The binder covers a mostly helical surface of a MarR transcriptional regulator from an unclassified Carnobacterium, where nonpolar side chains lie among serines, lysines and glutamates.

Target sequence: MNTNNYFLSFRTAVVSKKMHLFVMRQLAPLDITPEQWAVLSAIKETENTSQRILAELTEKDRPTVNRIMDVLLRKELVKKCVDEKDRRKTIISLTELGIKKIEAISLVIKKALTEMFKGLTESEIEHFLSTLQLIEKNIEE

The binder is a nanobody (VHH) of 115 residues, with this starting sequence: QLQLVESGGGLVQAGGSMRLSCAASRNFGFGYSGWHRQAPGKQRELVAKIFMGIDDYADSVKGRFTISRDNTKNTVYLQMNSLKVEDTAVYYCAAILPRSGRLYWGQGTQVTVSS

Predicted starting complex, target first:
């Protein structure tokens, strides 16, 4: 039992990193980082948003959001417009290319997760999730 | 800590429409938001979910139900159209916060579709 617990602890850490890297490799042809995807997704869900709102929603500081925004603007995935009612305000929205990028990412993520969990039943996945939840509860008490 | 409160359920005739709301006690960012349901004597099942700009639906509700999220109001919605008797269930809001990975559930709201 102690030997299996020891190996499980290390295996979980290693496999978690491998899962992350697998997803990153699938996204690589789309030239988008997880941080960039998070900001794009926030813009999609909060139409005509601002950098301040995006910082709050993504839980990132404003300099980090600004850096990511500069990249997304250069890639023409987002656009800035001046608010007609308050010219000191900048409104951020997706371009048509940005919308298509999010759709492409969605398909890649779906395919990656399907391949990653190939051979597992829904019951096995649910059991694994409940096991992780119990482990988390044990180490938080 | 996140608290989720569902509202908008009730009785509706088959073919009708209904919108459920789930109010959160704080902003849940761009983590997971979802609607699940549990019919009498059955297991809880996923109905619709949003994760980072990706929405997905159970096959049984595709084309009839729409999930949406308004992070400025900390609210997730489920628009249910063309309701069927089979949609009768307790509907639960679920959310996972991005940083913690913890899953939170609401108390549920009853939806009853009569023929």
């Amino acid at each position: 039992m102690n030997t299996n617990n020891y190996f499980l602890s290390f295996r979980t850490a290693v496999v978690s990193k491998k899962m992350h890297l697998f997803v990153m490799r699938q996204l690589a042809p789309l030239d988008i980082t997880p941080e960039q995807w998070a900001v794009l997704s926030a813009i999609k869900e909060t139409e005509n948003t601002s950098q301040r709102i995006l910082a709050e929603l993504t839980e990132k500081d404003r300099p980090t959001v600004n850096r990511i925004m500069d990249v997304l603007l250069r890639k023409e995935l987002v656009k800035k417009c001046v608010d007609e009612k308050d010219r000191r305000k900048t409104i951020i929205s997706l371009t048509e290319l940005g919308i298509k990028k999010i759709e492409a990412i969605s398909l890649v993520i779906k395919k990656a997760l399907t391949e990653m969990f190939k051979g597992l039943t829904e019951s096995e996945i649910e059991h694994f999730l409940s096991t992780l939840q119990l482990i988390e509860k044990n180490i938080e008490e | 800590q996140l608290q989720l409160v569902e509202s908008g359920g009730g009785l509706v005739q088959a073919g009708g429409s209904m919108r459920l709301s789930c109010a959160a006690s704080r902003n849940f960012g761009f983590g997971y938001s979802g609607w699940h349901r549990q019919a009498p004597g059955k297991q809880r099942e996923l109905v619709a979910k949003i994760f980072m700009g990706i929405d997905d639906y159970a096959d049984s509700v595709k084309g009839r139900f729409t999930i949406s999220r308004d992070n400025t109001k900390n609210t997730v919605y489920l628009q249910m159209n063309s309701l069927k008797v089979e949609d009768t269930a307790v509907y639960y809001c679920a959310a996972i916060l991005p940083r913690s990975g913890r899953l939170y559930w609401g108390q549920g709201t009853q939806v009853t579709v009569s023929s």

Residues are numbered sequentially along each chain, not by an antibody scheme. All structures and outcomes here are computed predictions, untested by experiment. Each variant carries one replacement in the binder and is compared with the parent sequence, the best design up to that point.

Q: Assume D56L is introduced in CDR2. Is binding predicted to drop?

A: No, it is predicted to stay about level. The binder has no reliable placement on the target with either aspartate or leucine, so there are no contacts to compare. The parent sequence keeps D56.

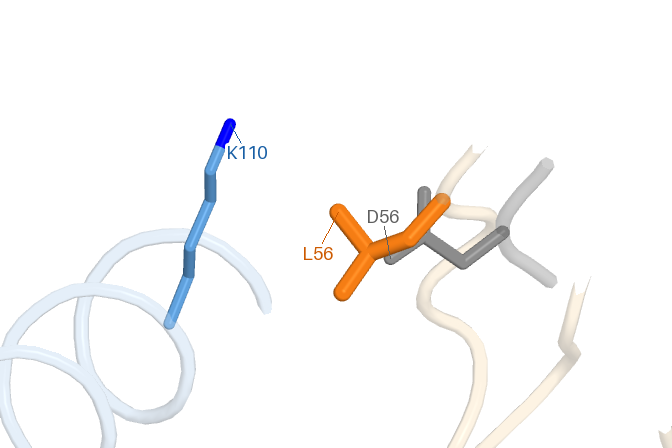
D56L near target K110, with the old side chain in gray, the new one in orange and target residues in blue. Each close-up shows one of several predicted models, with close polar atoms joined by dashes; some don't hold up in repeat predictions, and the text doesn't count them.

Q: Does the I50N variant, in CDR2, represent an improvement in binding?

A: No, predicted binding is much the same. The parent's placement is uncertain, and the new asparagine makes no consistent contact with the target. I50 stays.

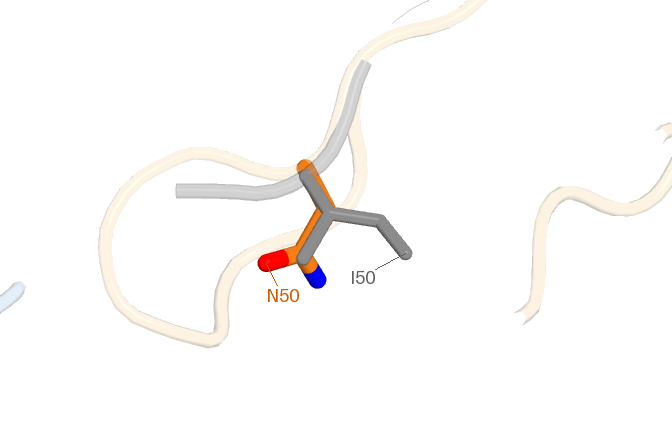
I50N, with the old binder laid onto the new pose and no target residue close enough to draw.

Q: Can you tell whether F51Y, in CDR2, compromises binding?

A: It is not predicted to; the variant is about level with its parent. With or without the added hydroxyl, the binder's position is unresolved, and F51 is retained.

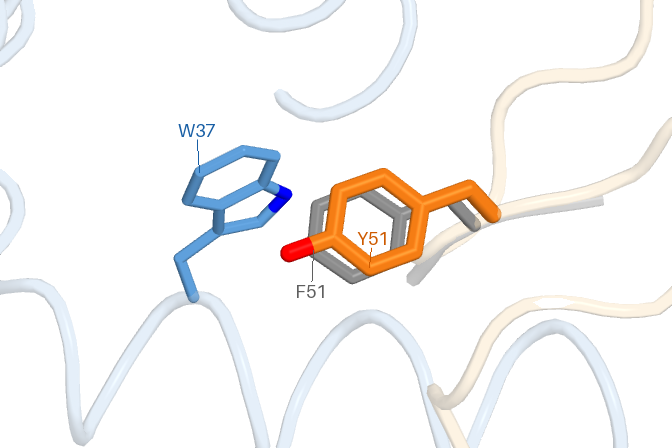
F51Y, shown with target W37.

Q: Does binding rise after I50M in CDR2?

A: No, it is predicted to stay flat. Flexible, nonpolar methionine does no more here than polar asparagine, and the placement remains uncertain. The parent sequence is unchanged.

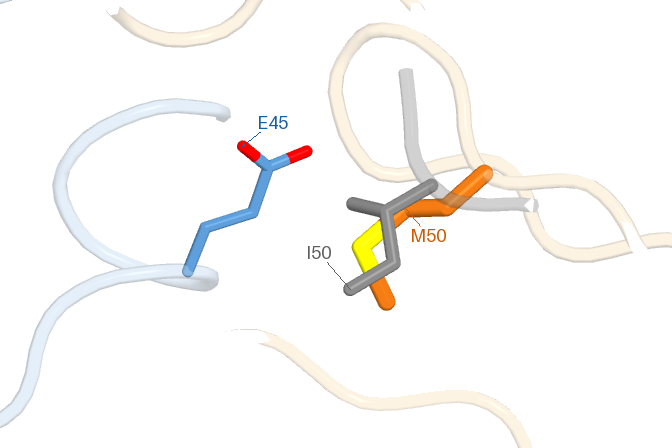
I50M, shown with target E45.

Q: What does G53S, in CDR2, do to binding?

A: It enhances predicted binding. The glycine parent has no dependable pose, whereas the serine hydrogen-bonds to S41 on a target helix. The hydroxyl may help anchor the loop, and giving up glycine may also make it less floppy. G53S is carried forward.

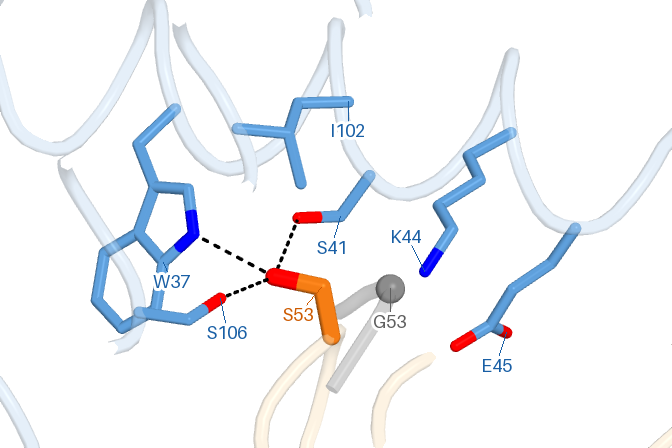
G53S among target W37, S41, K44, E45, I102 and S106.

Q: Does R99N, in CDR3, impair binding?

A: No, predicted binding is left intact. Arginine lies against target E59 and forms a salt bridge with it, while asparagine offers a hydrogen bond to the same loop residue. A neutral polar partner apparently serves about as well as a charged one. R99 stays.

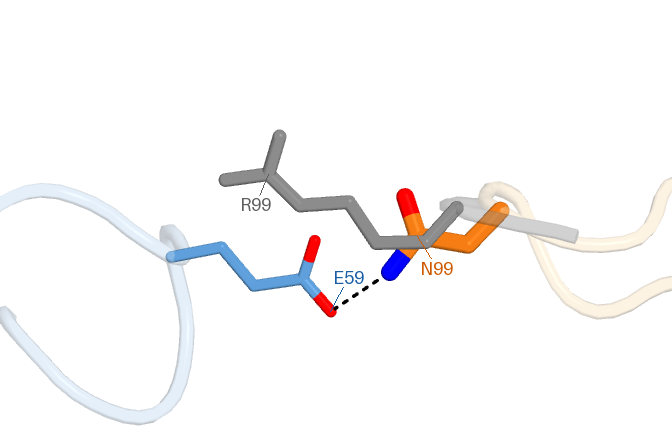
R99N, shown with target E59.

Q: Assume I54F is introduced in CDR2. Is binding predicted to drop?

A: Yes, it is predicted to drop sharply. Isoleucine nestles against target W37, S106 and I109, but with phenylalanine the binder can no longer be placed reliably. The rigid ring is probably too large for this space. I54 is retained.

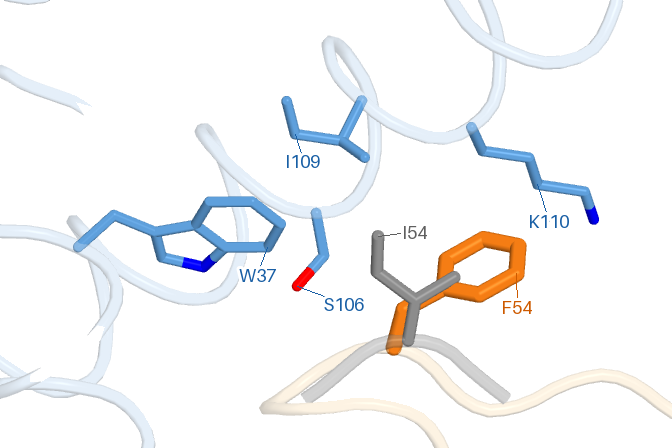
I54F among target W37, S106, I109 and K110.

Q: Is the M52F variant, in CDR2, an improvement in binding?

A: No, it is a predicted regression. Methionine rests on target W37 and A38, and phenylalanine leaves the pose uncertain. A flexible chain may follow this helical surface better than a flat ring can. The parent sequence keeps M52.

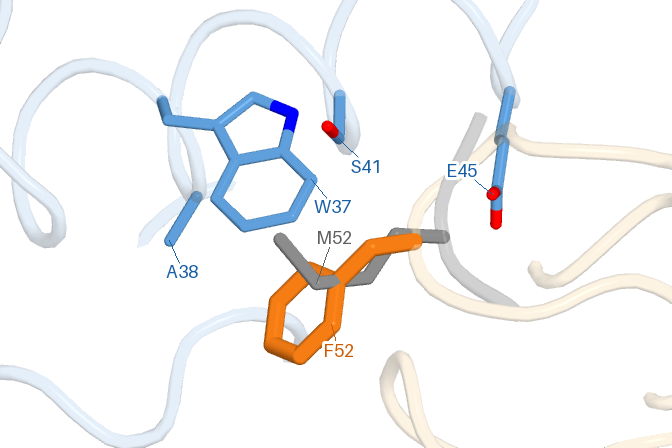
M52F beside target W37, A38, S41 and E45.

Q: Can you tell whether I54V, in CDR2, compromises binding?

A: Binding is expected to remain about the same. Valine keeps isoleucine's contacts with target W37, S106 and I109 and also meets K110, while binder S53 gains a hydrogen bond to the backbone of target S41. A slightly smaller branched side chain seems adequate but brings no clear advantage, so I54 stays.

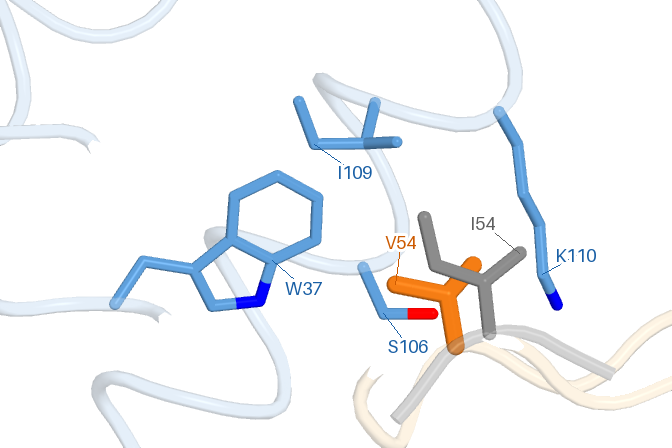
I54V among target W37, S106, I109 and K110.

Q: Does binding rise after I96M in CDR3?

A: Yes, it is predicted to rise. Isoleucine sits against target L129, whereas methionine only grazes L129 and Q133. Binder framework residue D70 also comes near target E47, an ordinarily unfavorable meeting of like charges. These contacts do not explain the gain. I96M joins the parent sequence.

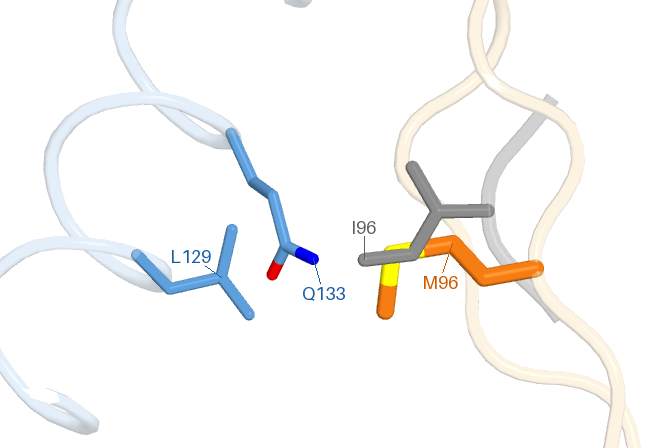
I96M beside target L129 and Q133.

Q: What does F30L, in CDR1, do to binding?

A: It greatly enhances predicted binding. Phenylalanine leans on target T58, while leucine settles against A38, S41 and A42. Those small side chains plausibly leave a shallow space on the helix that suits leucine better than an aromatic ring. F30L is carried forward.

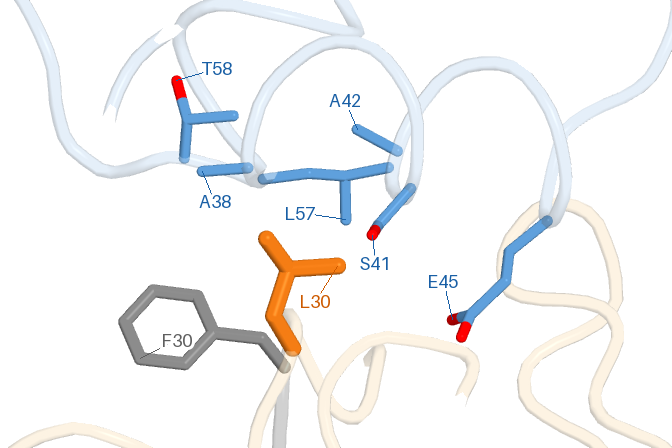
F30L among target A38, S41, A42, E45, L57 and T58.

Q: Does I54S, in CDR2, impair binding?

A: Yes, predicted binding is impaired. Isoleucine's packing against target W37, S106, I109 and K110 gives way to a hydrogen bond with S106, and the pose shifts. Binder M52 now touches target S41, and binder S53 gains packing and a backbone hydrogen bond with target K44. However, binder N27 leaves target L57, and binder M52 and D55 lose backbone hydrogen bonds to target W37 and K110, respectively. Taken with the valine and phenylalanine variants, this suggests a need for moderate nonpolar bulk. I54 stays.

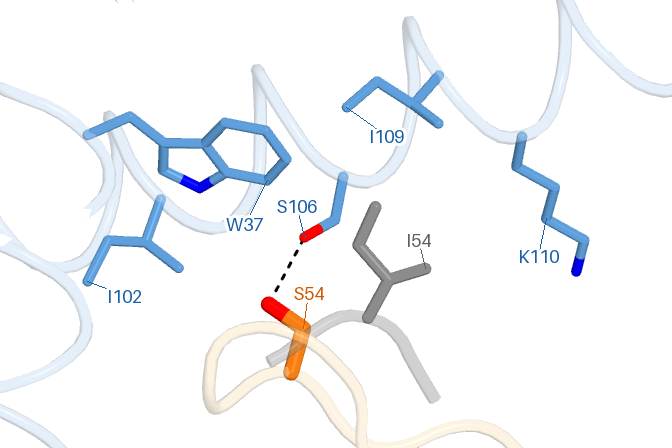
I54S among target W37, I102, S106, I109 and K110.

Q: Assume S53G returns glycine to this CDR2 position. Is binding predicted to drop?

A: Yes, it is predicted to drop steeply. Glycine keeps the backbone hydrogen bond to target E45 and adds one to K44, but serine's packing against target S41 disappears, as does that of binder R99 against target E59. As G53S suggests, serine's side chain or its restraint on the loop seems to matter. S53 is retained.

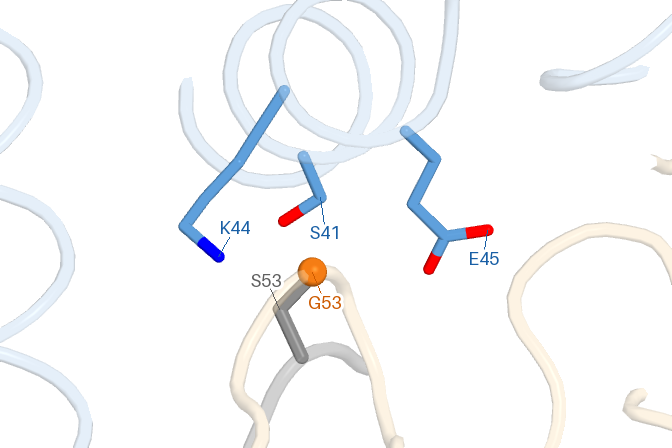
S53G beside target S41, K44 and E45.

Q: Does the N27R variant, in CDR1, represent an improvement in binding?

A: No, predicted binding is neither clearly better nor worse. A hydrogen bond to target E56 becomes a salt bridge, and contact with target L57 persists. Binder D56 also reaches target K110, and binder T72 hydrogen-bonds to the backbone of target E47. The cost of ordering and desolvating arginine may offset these additions. N27 stays.

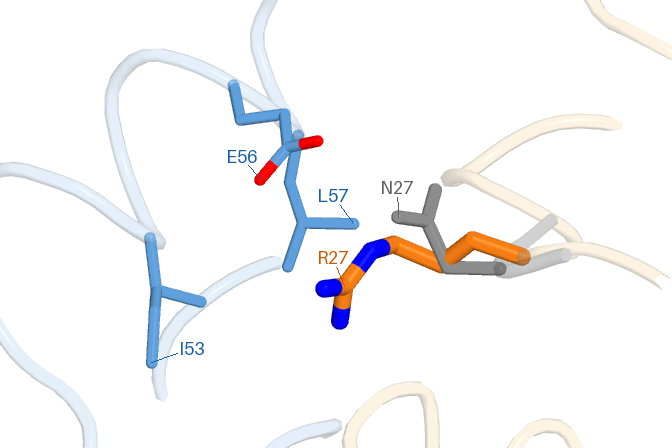
N27R beside target I53, E56 and L57.

Q: Can you tell whether M52Y, in CDR2, compromises binding?

A: Yes, predicted binding is severely compromised. Tyrosine still touches target W37 and A38 and also lies against S41, but methionine's backbone hydrogen bonds to W37 and S41 are lost. New hydrogen bonds from binder S53 to target W37, S41 and S106 do not compensate. Since phenylalanine also fares worse, a ring here probably disturbs how the loop sits. M52 is retained.

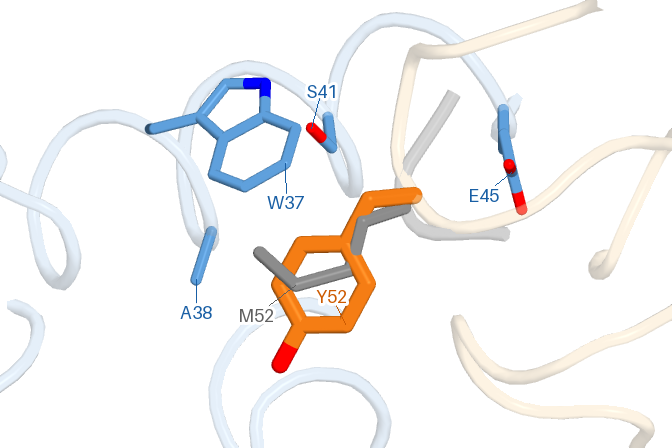
M52Y beside target W37, A38, S41 and E45.

Q: Does binding rise after L103T in CDR3?

A: Yes, it is predicted to rise. Leucine has no lasting contact with the target, whereas threonine hydrogen-bonds to target Q133. Elsewhere, binder L30 and M96 gain packing against target T58 and L129, respectively, and binder T72 bonds to the backbone of target E47. The hydroxyl suits glutamine's amide and may help seat the wider interface. L103T is carried forward.

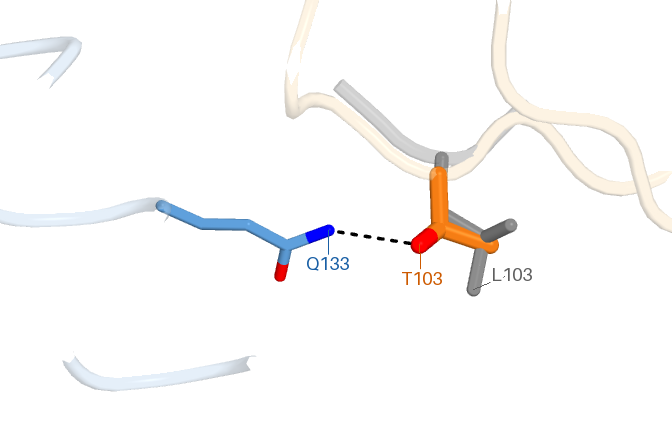
L103T, shown with target Q133.

The best design overall combines F30L, G53S, I96M and L103T. It has a confidently modelled interface and is predicted to bind far better than the start.

Final sequence: QLQLVESGGGLVQAGGSMRLSCAASRNFGLGYSGWHRQAPGKQRELVAKIFMSIDDYADSVKGRFTISRDNTKNTVYLQMNSLKVEDTAVYYCAAMLPRSGRTYWGQGTQVTVSS

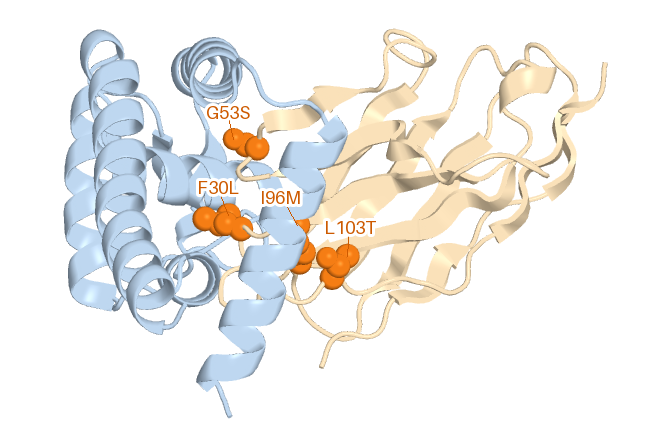
The final complex, with the target in pale blue, the binder in pale orange and side chains that differ from the start as orange spheres.

The predictions favor a binder whose CDR2 fits closely against the target helix running from W37 to E45. That means flexible methionine at binder position 52, serine at 53 beside target S41, and isoleucine or valine at 54 against target W37, S106, I109 and K110. In CDR1, leucine at 30 suits target A38, S41 and A42. In CDR3, methionine at 96 is preferred for reasons the contacts leave unclear, and threonine at 103 gives target Q133 a polar partner. Binder framework residues R69 and N71 also engage target E45, though no variant tests them.

Binder positions 27 and 99 accept either asparagine or arginine, with no clear predicted reward for a salt bridge. The predictions disfavor aromatic rings at 30, 52 and 54, glycine at 53, and a small polar side chain at 54.